# Side-chain changes in a minibinder against a porin family protein

## The starting design

The starting design is a 69-residue minibinder that lays two helices against its target, a porin family protein from Rhodobacterales. The target sequence shown may be just one domain of that protein.

Target sequence: MKRIALASGLALALSAPALQADPAFGLGVSYVFGGGTSDVAIGARAFSDDTPHEGVVSLGLDYKLGSQSLRPNIGAAYLDDDVYGDVSLGYDFGTKGVDFGVGLGGWGN

Starting design: NNHHEEDEKKVKEAFAKAFEVPAKGYVEIEEAVEKARKEGKSEEEIEEIVAKIMAKLLEQLEEILAPLA

Predicted complex (target, then binder):
């Protein structure tokens, strides 16, 4: 159950009131780099605002296809009408390292 | 014309800071993880350190981006 403590701490810290007000959700793909090896990930995002054409804060969870591991992440995103683009900083539980991601996907709420 | 330029400048500065936070956060996390491993800390201790840094970075991003929302 030791992993529950990290996930709980991260979830509590990332549940700031601004992130909980009028959230939006997305699904997409990311190119992940900077952790020693590049990878491709699929994942979900929660955004701090659901107003299109704005910059928002993101909280996400990725599954990296190469390393086959989970990568919780935070970042900044731009919401267009039905697509988003983002940059993220994540920590990969499998490779046990930090990395960056750039991603694109669809969003809605 | 001058007030349009100043408004654009403030928006550009906010976005620049929003991208800068993850870039500096990467370095901060890398250094903290490296130090913790050299000190012999457990994986759970390292993950806690990372979570605390990520929470701080998220809060910084929220402060920078809130005026744009």

All structures and binding outcomes here come from computation, and none from experiment.

On the binder's first helix, Phe19 touches target Val87, while Tyr26, Ile29 and Glu30 gather around target Val98. Tyr26 and Arg37 form hydrogen bonds to the target backbone at Gly34 and Lys96, respectively. The second helix presents a nonpolar stripe of Val50, Met54, Leu57, Leu58, Leu61 and Leu65 to target strand residues, including Tyr91, Ile74 and Val57.

Each mutant is made from the running best and compared with it. Changes always refer to binder residues.

## Glu48Arg

Glu48Arg, in the second helix, is computed to make no real difference. Glutamate only grazes target Ala5, and arginine rests against it more fully. An alanine side chain offers neither charge a partner, which may explain the indifference. The starting design remains the running best.

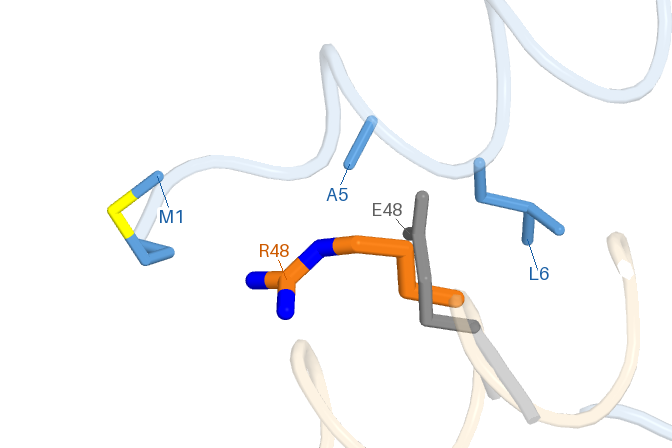
Glu48Arg beside target Met1, Ala5 and Leu6, with the old side chain in gray, the new one in orange and target residues in blue. Only one of the repeated predictions is pictured each time, with dashes for its possible hydrogen bonds; the description keeps to bonds found in a majority of the models.

## Val33Met

With Val33Met, the mutant scores above the starting design. Valine at this first-helix position has no lasting contact with the target, whereas the longer, flexible methionine reaches target Val98. Elsewhere, binder Glu47 gains a hydrogen bond to target Tyr91. The likely benefit is fuller burial of a nonpolar patch. This mutant becomes the running best.

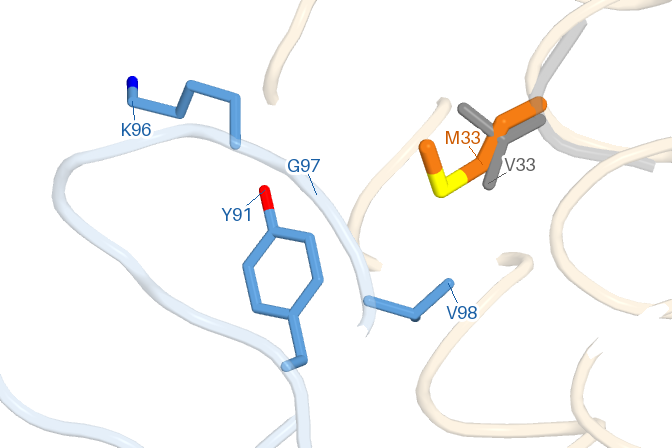
Val33Met with target Tyr91, Lys96, Gly97 and Val98.

## Leu57Ala

Leu57Ala leaves predicted binding about level. Leucine in the second helix leans on target Ile74, which alanine hardly reaches. Binder Met54 and Leu58 also cover that isoleucine, perhaps making this contact dispensable. The running best keeps its leucine.

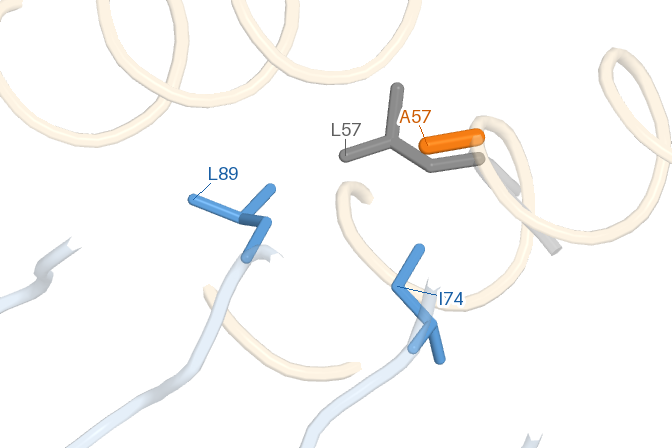
Leu57Ala near target Ile74 and Leu89.

## Glu44Gln

The Glu44Gln mutant scores about the same as the running best. Glutamate, early in the second helix, lies against target Lys2, and the uncharged glutamine only brushes it. Opposite charges can be neighbors without contributing much, as seems to be true here. Glu44 stays.

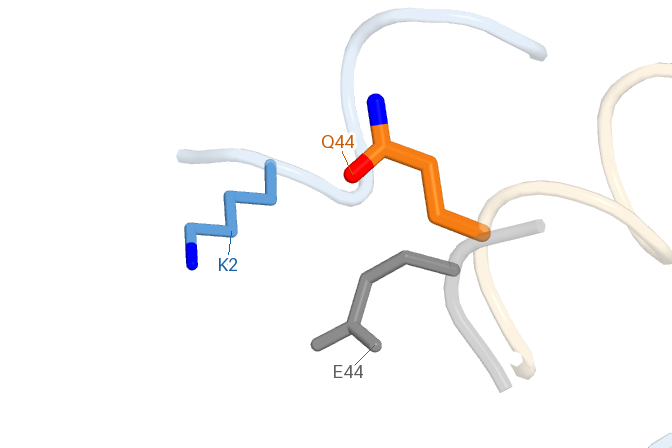
Glu44Gln next to target Lys2.

## Ala55Ile + Leu57Phe

Ala55Ile + Leu57Phe is computed to be strongly unfavorable and is dropped. Beforehand, Ala55 has no steady target contact and Leu57 meets target Ile74. Afterward, the binder cannot be placed reliably, so there are no new contacts to read. Both changes add bulk to the second helix, making crowding plausible, but either could be responsible.

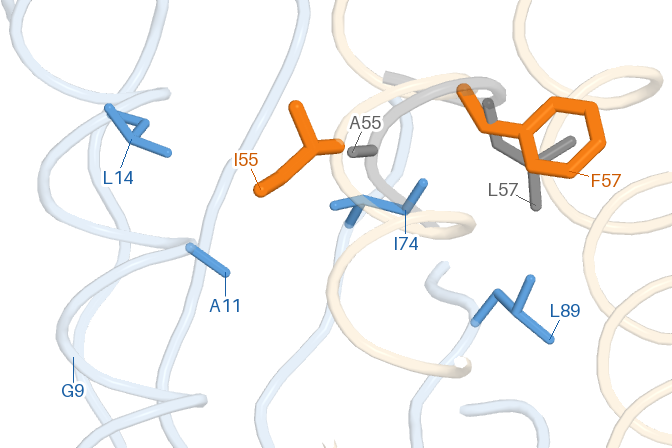
Ala55Ile + Leu57Phe among target Gly9, Ala11, Leu14, Ile74 and Leu89.

## Met54Ile

Met54Ile is expected to be a much weaker binder. Methionine extends from the middle of the second helix to target Asn73 and Ile74, and with isoleucine no dependable arrangement of the complex emerges. Both side chains are hydrophobic, but isoleucine is shorter and branches next to the backbone. This suggests that the site needs methionine's reach or flexibility. Met54 is retained.

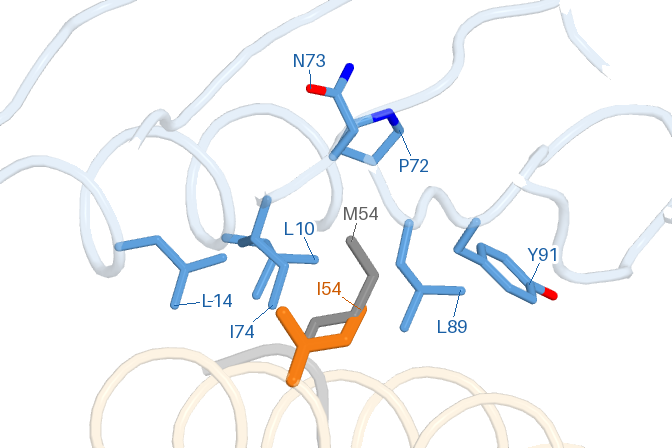
Met54Ile surrounded by target residues including Pro72, Asn73, Ile74 and Tyr91.

## Tyr26Thr + Ala51Thr

Tyr26Thr + Ala51Thr scores far below the running best. Tyr26 hydrogen-bonds to the backbone of target Gly34 and covers target Leu89, Val98 and Phe100, while Ala51 sits against target Leu6. The mutant's position on the target is uncertain. Threonine probably cannot replace the ring's broad surface, and at 51 it brings a hydroxyl to a nonpolar contact. The two effects cannot be separated, and neither change is kept.

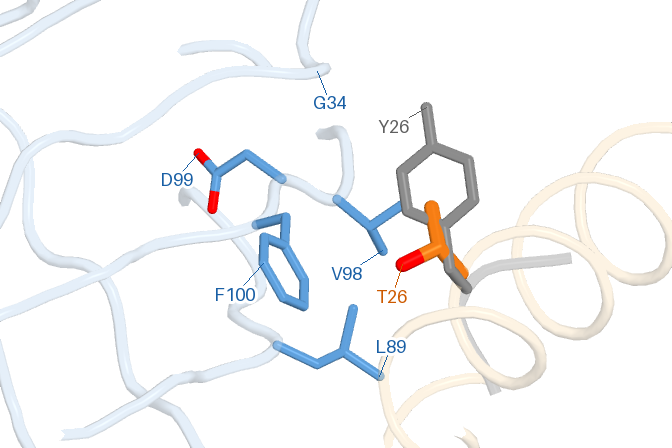
Tyr26Thr with target Gly34, Leu89, Val98, Asp99 and Phe100.

## Ile29Val + Glu43Tyr

For Ile29Val + Glu43Tyr, the computed result is strongly unfavorable. In the running best, Ile29 contacts target Val98 and Glu43 forms a salt bridge with target Lys96. The mutant yields no trustworthy model of the complex. Valine shortens the nonpolar side chain and tyrosine removes the bridging charge, so either loss could matter. Both original residues stay.

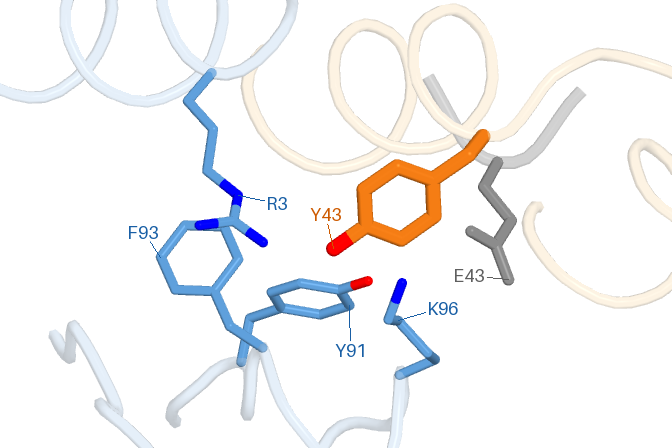
Glu43Tyr, overlaid on the earlier design's placement, near target Arg3, Tyr91, Phe93 and Lys96.

## Ile29Leu + Leu57Ala

Ile29Leu + Leu57Ala is expected to be a weaker binder and is set aside. Leu29 keeps the contact with target Val98 and adds target Leu89, while Ala57 again nearly loses target Ile74. Since Leu57Ala alone is neutral, suspicion falls on Ile29Leu or on the combination. The added contact does not explain the decline, and it shows that touching more residues need not mean fitting better.

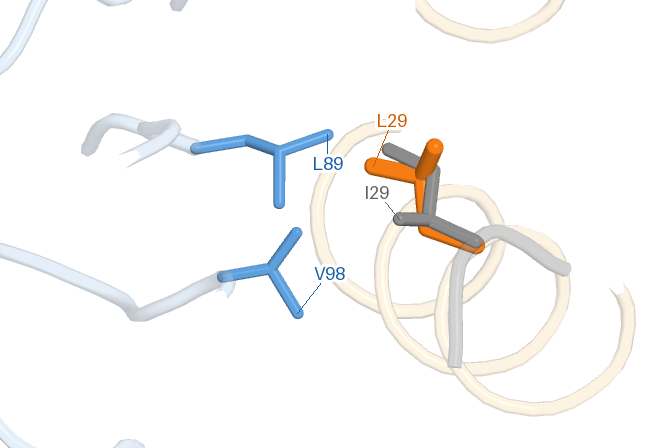
Ile29Leu against target Leu89 and Val98.

## Phe15Tyr + Ala69Val

Phe15Tyr + Ala69Val is computed to be roughly neutral. Phe15, in the first helix, lies against target Gly55 and Tyr78, whereas tyrosine makes a hydrogen bond to that glycine's backbone. At the binder's tail, alanine skims target Asp49 and Glu54, and valine also skims target Gly55. The new hydrogen bond may only repay the cost of taking a hydroxyl out of water. The running best is unchanged.

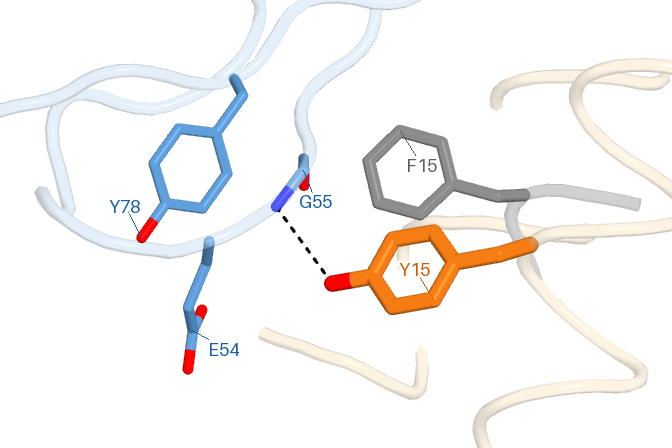
Phe15Tyr beside target Glu54, Gly55 and Tyr78.

## Pro22Met + Ala55Gly

Pro22Met + Ala55Gly scores far above the running best and replaces it. Proline in the first helix only just reaches target Leu89 and Phe100, but methionine lies along target Val87, Ser88 and Leu89. Position 55 has no steady contact as either alanine or glycine. Binder Phe15 gains target Ala76 and Ala77, while Tyr26 loses its packing against target Gly34 and Glu47 its hydrogen bond to target Tyr91.

Methionine plausibly fills space over the strand, and it restores the backbone NH that proline denies a helix. Glycine may also let the binder settle differently, so neither change can take sole credit.

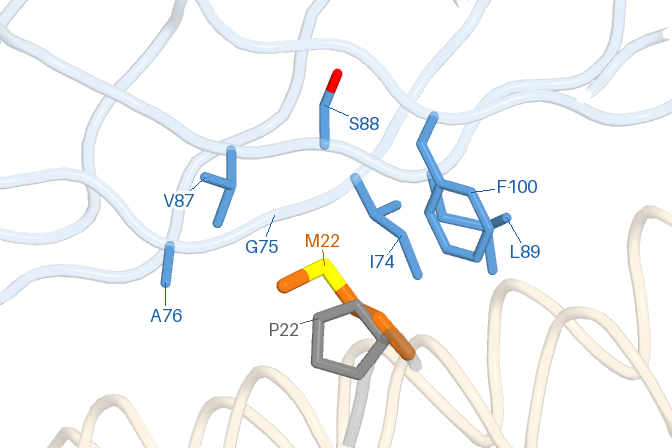
Pro22Met with target residues including Val87, Ser88, Leu89 and Phe100.

## Met22Glu + Glu44Ile

The Met22Glu + Glu44Ile mutant is expected to be a far weaker binder. Met22 covers target Val87, Ser88 and Leu89, whereas Glu44 now only grazes target Lys2. With both replaced, the binder finds no convincing placement. Burying a charge against a largely nonpolar strand is the likelier problem, though isoleucine is not tested alone. Neither change is carried forward.

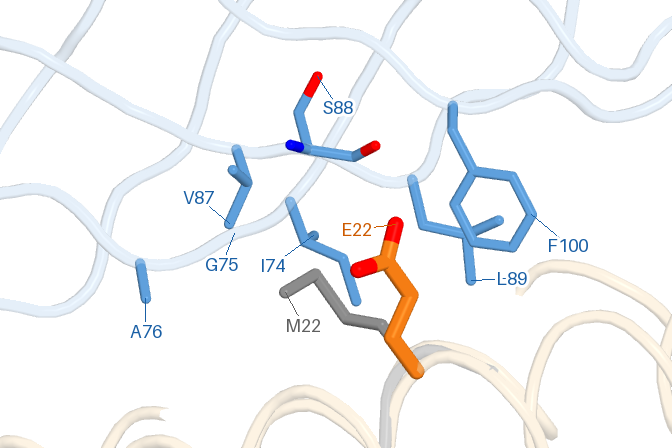
Met22Glu, superimposed on the earlier design's placement, near target Val87, Ser88 and Leu89.

## Phe15Gly + Leu58Met

Phe15Gly + Leu58Met is computed to be unfavorable. Glycine gives up the ring's contacts with target Gly55, Ala76, Ala77 and Tyr78, and binder Phe19 loses target Val87. Meanwhile, position 58 spreads from target Ile74 to target Ala13, Leu19, Val57 and Leu59 as well. Any benefit from methionine appears to be outweighed by the missing ring or by glycine's loosening of the helix. The pair is discarded.

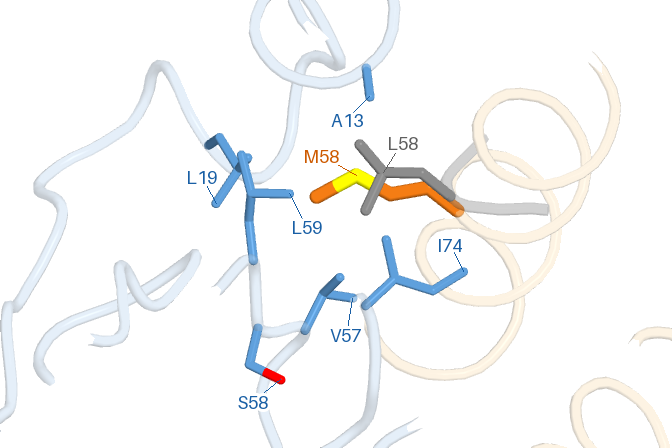
Leu58Met among target Ala13, Leu19, Val57, Ser58, Leu59 and Ile74.

## Glu62Tyr + Leu65Phe

Glu62Tyr + Leu65Phe is expected to be a stronger binder and becomes the running best. Late in the second helix, Glu62 contacts target Ala18 and Val57, while tyrosine only brushes the valine. Phe65 meets the same target residues as leucine: Gly55, Val56, Val57 and Ala76. The contacts alone do not explain the gain. A flat ring may cover these small residues better, or removing a charge from nonpolar surroundings may help.

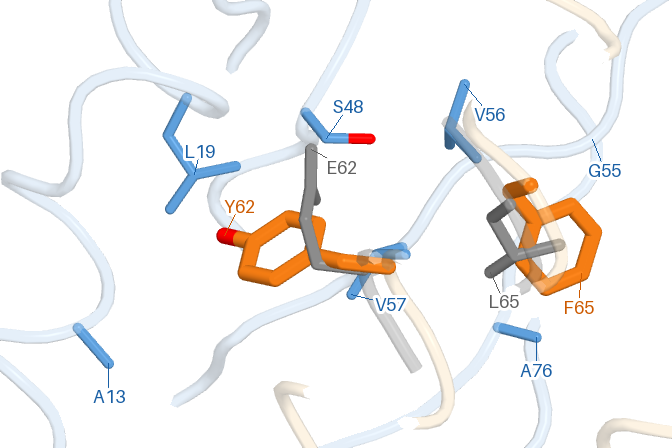
Glu62Tyr + Leu65Phe with target residues including Gly55, Val56, Val57 and Ala76.

## Phe15Ile + Met22Gln

With Phe15Ile + Met22Gln, the design scores well below the running best, a large drop. Of phenylalanine's target partners, isoleucine retains only a faint touch on Tyr78. Glutamine keeps methionine's neighbors and adds a hydrogen bond to the backbone of target Val87, but binder Met33 loses target Val98. The lost ring, the partly buried amide or both could be responsible. Phe15 and Met22 stay.

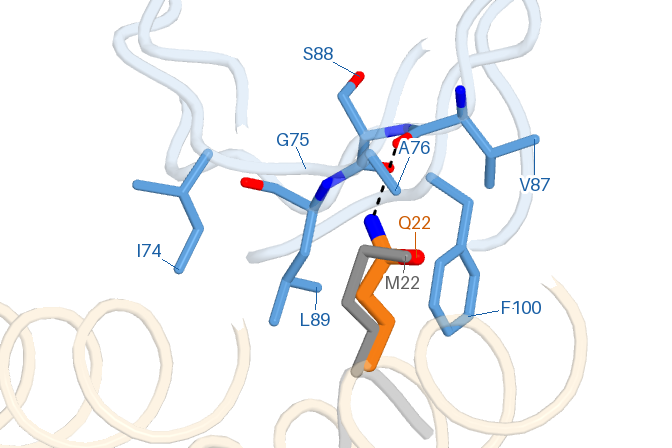
Met22Gln alongside target Val87, Ser88 and Leu89.

## Glu44Trp

Glu44Trp makes little difference to predicted binding and is not adopted. It trades glutamate's contact with target Lys2 for a ring against target Ala5. As with glutamine, the result suggests a forgiving position at the interface's edge.

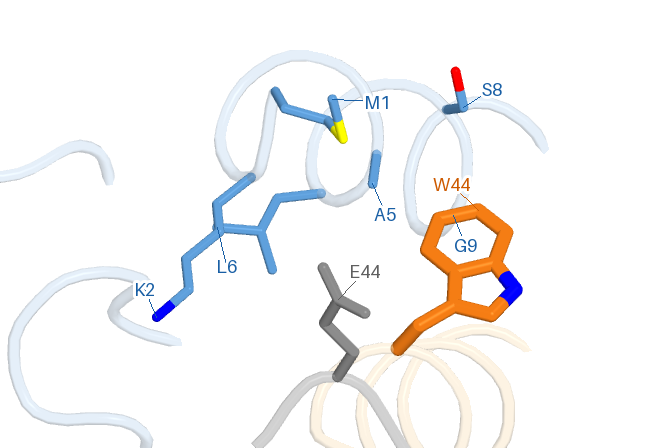
Glu44Trp near target residues including Lys2, Ala5 and Leu6.

## The final design

The best design overall carries Pro22Met + Val33Met + Ala55Gly + Glu62Tyr + Leu65Phe. It scores far above the start, and its interface is predicted with confidence.

Final design: NNHHEEDEKKVKEAFAKAFEVMAKGYVEIEEAMEKARKEGKSEEEIEEIVAKIMGKLLEQLYEIFAPLA

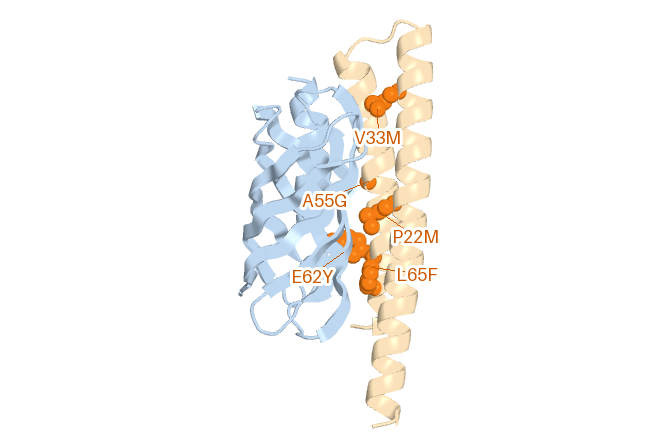
The final complex, with the target in pale blue, the binder in pale orange and side chains that differ from the start as orange spheres.

## What this target wants from a binder

The predictions favor broad nonpolar coverage of the target's strands. The clearest evidence, from single changes, supports binder Met33 reaching target Val98 and Met54 lying against target Asn73 and Ile74.

Paired changes point, less certainly, to an aromatic ring at binder position 15 near target Gly55 and Tyr78, methionine at 22 along target Val87 to Leu89, Tyr26 and Ile29 around target Val98, and phenylalanine at 65 over target Gly55 to Val57. At the rim, the final model has binder Arg37 hydrogen-bonded to the backbone of target Lys96, Glu43 against that lysine, and Glu47 in a salt bridge with target Arg3.

Binder positions 44 and 48 tolerate the single changes tried, and 57 accepts alanine. The predictions argue against isoleucine at 54 and, more tentatively, against polar or charged residues at 22, removing the rings at 15 or 26, and enlarging 55 and 57 together. Throughout, an extra contact or hydrogen bond is no guarantee of better predicted binding.